# Mutating a minibinder against a polysaccharide lyase family 7 protein

The surface this binder covers is mostly helical, with aromatic and aliphatic side chains alongside a polar, charged patch. It belongs to a polysaccharide lyase family 7 protein, and the sequence shown may be just one domain.

Target: MLNLNTWNLFTLPLNGGAAETAPDDLRLLAAVGDEARNDYLRGVSAIGNLIFWACDNPNYTDHKADLPALGAFLKHTADMARAAEFMAGHLDALADDKEGDE

Starting minibinder, 83 residues: PPSRAERVVAEAFDRAFEWLEAIEEDPDSPAFQEIDEDEIEELLDELDEVEDEAAEDELAEASLEPARDMLEYARRRYRERRQ

Predicted complex (target, then binder):
Amino acid sequence: MLNLNTWNLFTLPLNGGAAETAPDDLRLLAAVGDEARNDYLRGVSAIGNLIFWACDNPNYTDHKADLPALGAFLKHTADMARAAEFMAGHLDALADDKEGDE
Amino acid sequence: PPSRAERVVAEAFDRAFEWLEAIEEDPDSPAFQEIDEDEIEELLDELDEVEDEAAEDELAEASLEPARDMLEYARRRYRERRQ
């Protein structure tokens, strides 16, 4: 039974399990990847907006402490978004290939 | 079959997700007690070892940095929770 989550999104294509997975399930997992990418990017956009307003606030003085942590978080989130997009495309292409094998 | 880089990155994700679930358990639980930080470090070293191979493999290349980030996060959370 295939769990539709980011754990399987990232591991199934890499561990050979996709070869044993039905095309419909690969497409459902690809949709998980598309949603994850969108969620990551919306989160980055929201954080960017919050940064804009935080810097406009004269009472905010924690920039030096916050920026390194925020930088690491944004880098990781961007890496995850790119990987999720790649995996979604890969899983859809695999599903297309399997449906074409007759 | 999966390449060596693909297998190492897949294992890194599997173990990272497992550890992150175990890290949120009660520290007295078997799942938490079985966490071995040396295994996390070993997988981080393995990711470094396959980095050049991964650069030639689109699946592994897209996934290596996220996998490393997850292992580093698991290591940090484990260190925090065992205190």

Every structure and outcome here comes from computation, with nothing measured at the bench.

In the starting model, binder helix 1 lies across target T6, W7, F10, T11, L14 and N15. Binder helix 4 covers target K75, H76, D79, M80, F86, M87 and H90. Each mutant is built on and compared with the baseline, meaning the best design so far.

## F17P

Computed binding holds about level with F17P, so the baseline stays. In helix 1, the phenylalanine rests against target T6 and W7, while proline reaches only W7. Binder E65 gains contact with target D79, but helix 1 gives up others, including the hydrogen bond from binder D14 to W7. Proline usually disturbs helices, and the contacts don't explain why it is tolerated here.

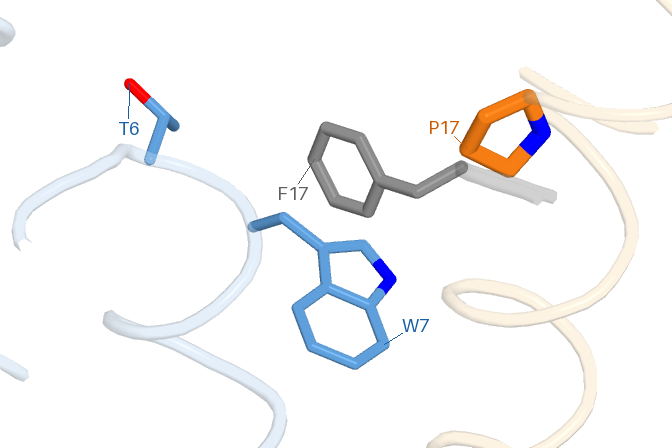
F17P beside target T6 and W7, with the old side chain gray, the new one orange and target residues blue. Only one of the repeated predictions is pictured each time, with dashes for its possible hydrogen bonds; the text follows the consensus of the predictions, so the two can differ.

## M70Y

With M70Y, computed binding goes down. This helix 4 methionine only grazes target H76, whereas tyrosine settles against H76 and M80. Meanwhile, binder F17 loses target T6 and binder E18 loses target W7. Accommodating the ring on one helix may therefore cost contact on the other.

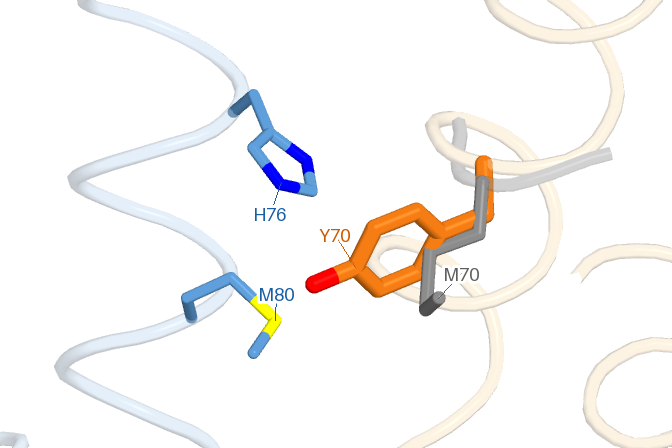
M70Y with target H76 and M80.

## F17M and P66R

Combining F17M with P66R sends computed binding sharply down. In the baseline, binder F17 meets target T6 and W7, and binder P66 in helix 4 sits against target D79 and M80. The mutant cannot be placed reliably. Arginine might look like a partner for D79, but it also needs much more room than proline. Either mutation could be responsible.

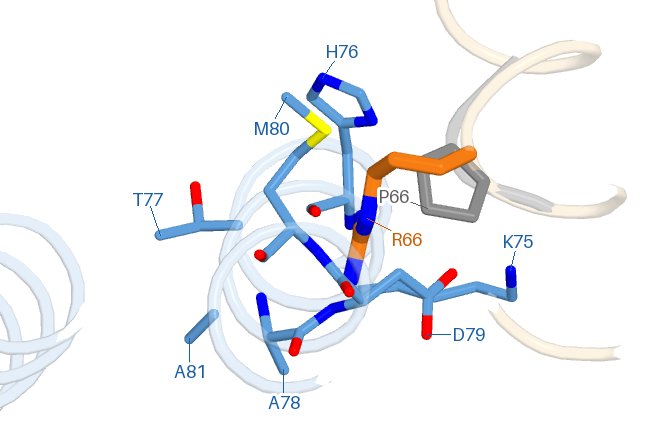
P66R laid onto the baseline pose, with target residues K75 through A81.

## D69Y

D69Y lowers computed binding. The helix 4 aspartate touches and hydrogen bonds to target H76, although it lies near the similarly charged target D79. Tyrosine removes that repulsion, but the binder adopts another pose, with the ring against target F10 and L14. The polar contact with H76 may help hold the original arrangement.

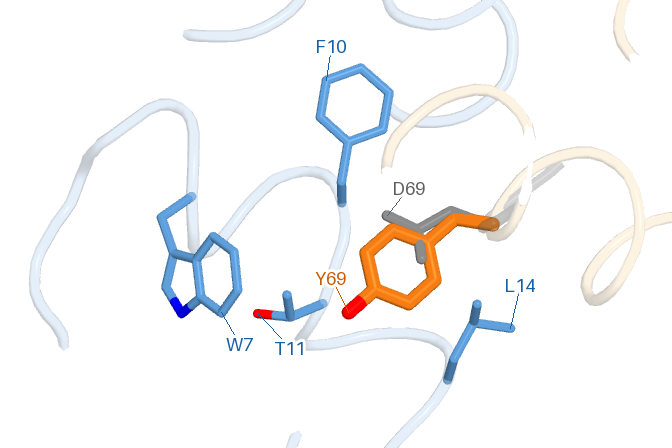
D69Y near target W7, F10, T11 and L14, with the old binder laid onto the new pose.

## L59Y

Computed binding falls a long way with L59Y. The leucine in helix 4 nestles among target F86, M87 and H90, and the mutant has no dependable placement. A rigid ring with a polar tip plausibly fits this largely hydrophobic site poorly.

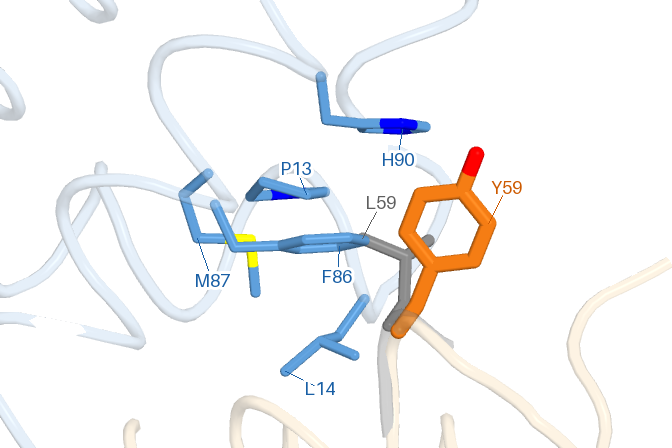
L59Y laid onto the baseline pose, among target P13, L14, F86, M87 and H90.

## F17I

F17I takes computed binding down. Phenylalanine lies against target T6 and W7, while the isoleucine mutant's position on the target is uncertain. Losing the aromatic ring cannot be the whole explanation, because proline is tolerated here. Isoleucine's branched shape may be the difficulty.

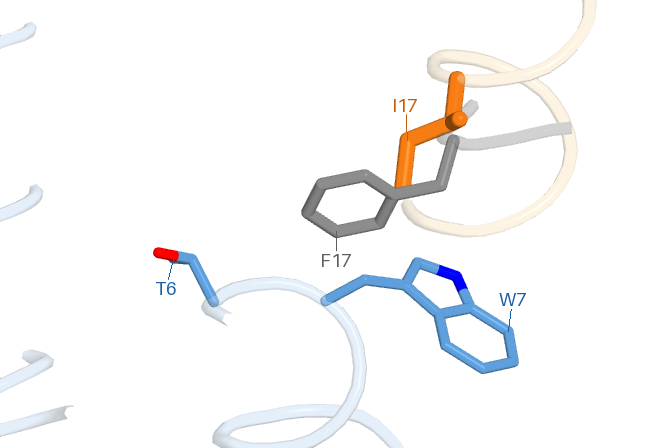
F17I with target T6 and W7.

## E6N

Computed binding goes up with E6N, which joins the baseline. Both glutamate and asparagine touch target L14 from helix 1, and a shorter, neutral side chain may sit more comfortably beside that leucine. Elsewhere, binder A10 loses target N15 and binder L59 loses target F86, so the contacts alone don't account for the gain.

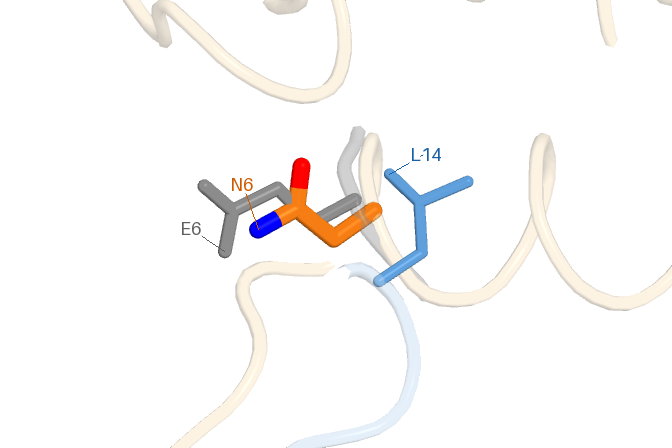
E6N next to target L14.

## D69Y on the E6N background

Repeating D69Y on this baseline brings computed binding down again. Here the aspartate makes a salt bridge with target K75 as well as its hydrogen bond to target H76. The mutant docks differently, with tyrosine against target L14 and M87 and hydrogen bonded to target H90. On both backgrounds, the ring's new partners apparently fail to make up for the original arrangement.

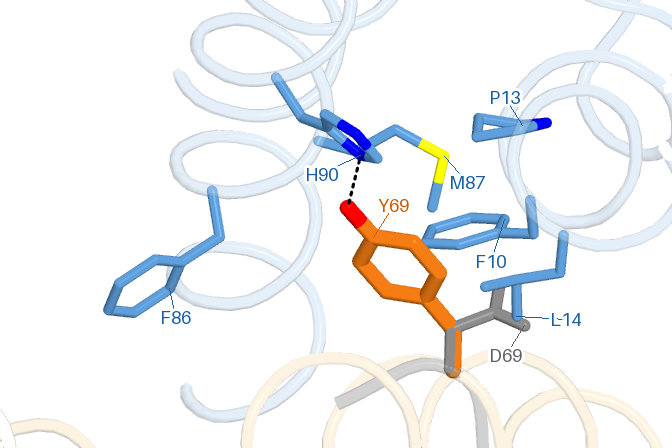
D69Y near target L14, M87 and H90, with the old binder laid onto the new pose.

## D14E and E18A

Together, D14E and E18A cause a large drop in computed binding. Both helix 1 residues originally meet target W7, D14 through a hydrogen bond and E18 through packing. The longer E14 still touches W7 but lacks the hydrogen bond, and A18 makes no lasting contact. A poorer fit around the tryptophan is a likely cause, though the mutations' shares cannot be separated.

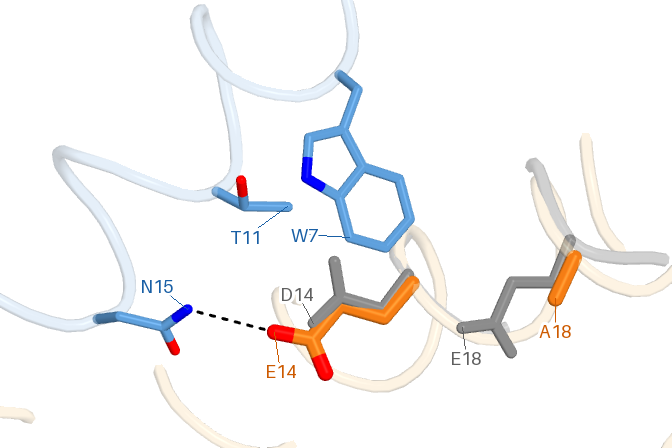
D14E and E18A with target W7, T11 and N15.

## P2T

P2T moves computed binding down. This residue lies in the binder's N-terminal loop and touches target N15 as either proline or threonine. The contacts offer no explanation, although proline's restricted backbone might steady the loop.

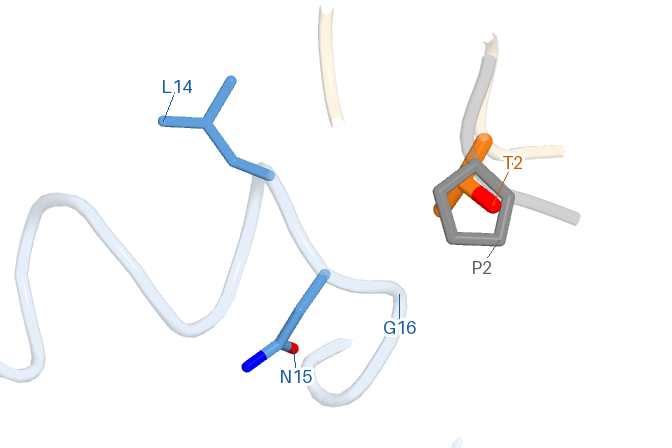
P2T beside target L14, N15 and G16.

## A62V and R76Y

Computed binding goes far down when A62V accompanies R76Y, both in helix 4. Binder A62 originally touches target F86, and binder R76 has no persistent partner on the target. The mutant takes a different pose, where V62 has no stable contact and Y76 only brushes target H90. Valine's modest helix propensity could contribute, but neither mutation is tested alone.

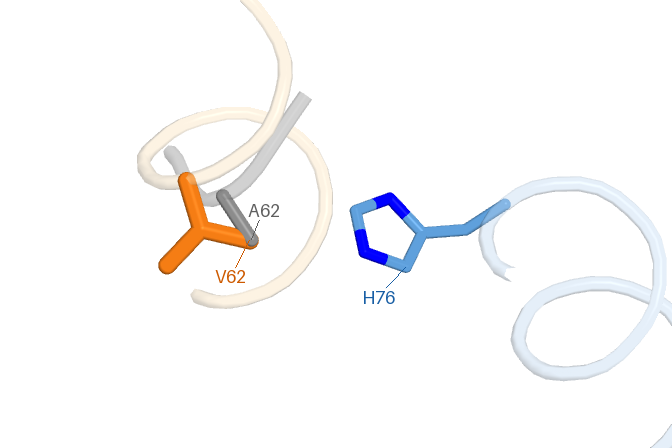
A62V with target H76, the old binder laid onto the new pose.

## N6A

N6A pulls computed binding down steeply. Asparagine contacts target L14, while the alanine mutant has no trustworthy docking position. Alanine is neutral too, so removing charge cannot by itself explain the earlier E6N gain. Asparagine's size or its amide group probably matters.

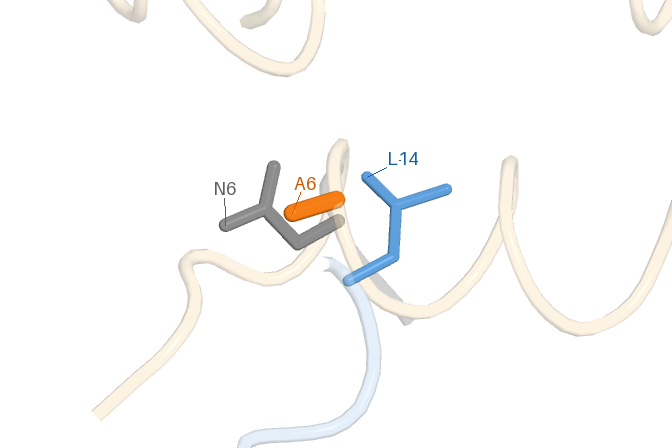
N6A laid onto the baseline pose, beside target L14.

## L59M and A62L

With L59M and A62L, computed binding goes up, and both are carried forward. Binder L59 touches target P13, M87 and H90; methionine keeps these and adds target L14 and F86. At binder position 62, leucine retains alanine's contact with F86 and also reaches target A83.

Binder A10 regains target N15 and binder D14 now packs against target W7, while binder E65 and D69 lose their salt bridges to target K75. Fuller hydrophobic packing seems to outweigh that loss, and flexible methionine may fit where tyrosine does not. The credit belongs to the pair.

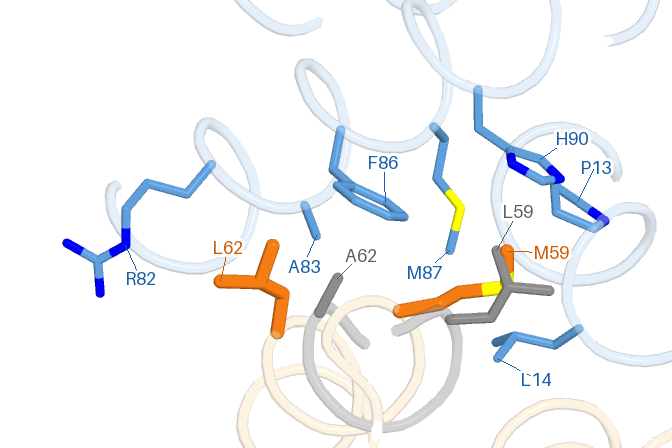
L59M and A62L among target P13, L14, R82, A83, F86, M87 and H90.

## L20Q

L20Q raises computed binding and becomes part of the baseline. Neither leucine nor glutamine at this helix 1 position makes sustained contact with the target. The new contact is elsewhere, between binder L62 and target R82. The effect looks indirect, perhaps a small adjustment of the helices, and the contacts leave its cause open.

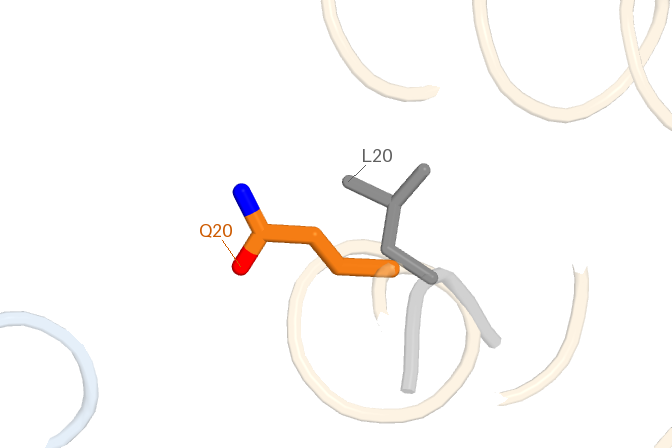
L20Q, with no target residue near enough to draw.

## E24D and D69S

Computed binding drops heavily with E24D plus D69S. Binder position 24, in helix 1, has no consistent target contact in either form. At position 69, serine gives up target H76 to touch and hydrogen bond with target D79, which looks attractive because it also removes a charge repulsion.

However, contacts shift along helix 4. Binder P66 gains target A83 and binder M70 gains target H76 and M80, while binder E58, M59 and L62 lose target F86, L14 and R82, respectively. That trade may be unfavorable, though an indirect effect of E24D cannot be excluded.

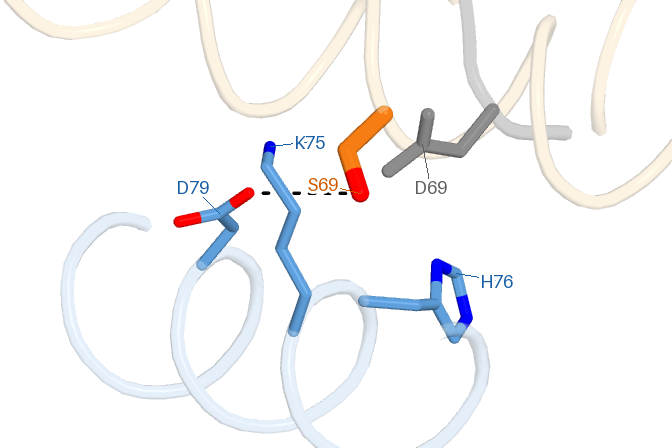
D69S with target K75, H76 and D79.

## D14Y

D14Y drives computed binding far down. The aspartate both packs against and hydrogen bonds to target W7, whereas the tyrosine mutant finds no reliable placement. Together with the mutant containing D14E, this suggests that a short hydrogen bond acceptor suits the position.

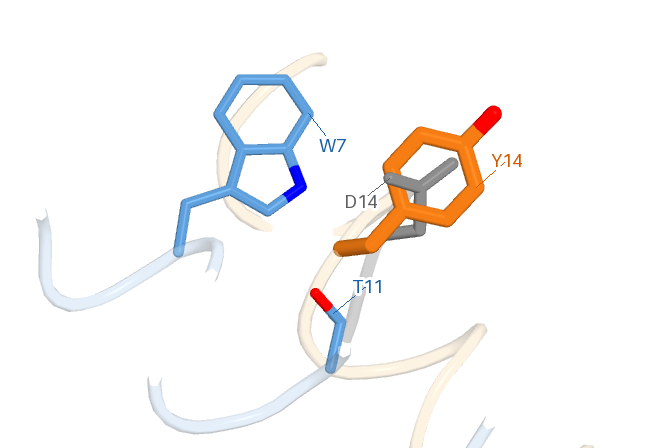
D14Y laid onto the baseline pose, near target W7 and T11.

## The resulting design: E6N, L20Q, L59M and A62L

The best design overall carries these four mutations. Its computed binding is far above that of the start, and its interface is predicted with confidence.

Final sequence: PPSRANRVVAEAFDRAFEWQEAIEEDPDSPAFQEIDEDEIEELLDELDEVEDEAAEDEMAELSLEPARDMLEYARRRYRERRQ

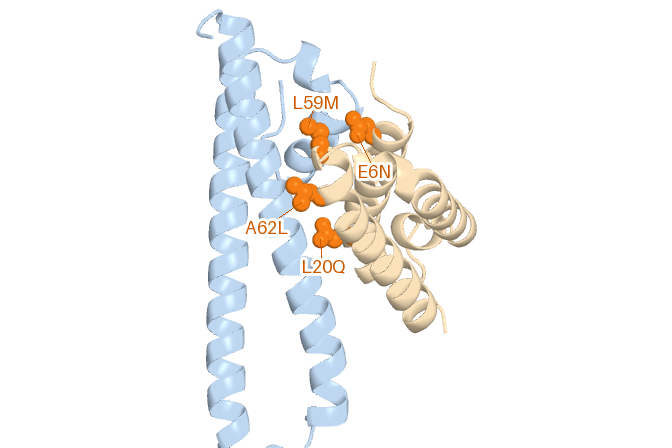
The final complex, with the target pale blue, the binder pale orange and side chains that differ from the start as orange spheres.

## What this target wants from a binder

On binder helix 1, the predictions favor a short acceptor, D14, at target W7, with F17 and E18 packed alongside. Target L14 is covered by binder V9, A10, F13 and N6, where asparagine does better than glutamate or alanine. Proline is preferred to threonine at binder position 2, and glutamine to leucine at position 20, outside the direct interface.

On helix 4, they favor flexible or aliphatic side chains, M59 together with L62, over the target patch around P13, A83, F86, M87 and H90. The favored design also keeps binder P66 against target D79 and M80, and binder D69 hydrogen bonded to target H76 despite the nearby negative charge.

The predictions argue against tyrosine at binder positions 14, 59, 69 and 70, and against isoleucine at 17. They also suggest avoiding new local contacts that come at the expense of the overall pose or of packing around target W7 and F86.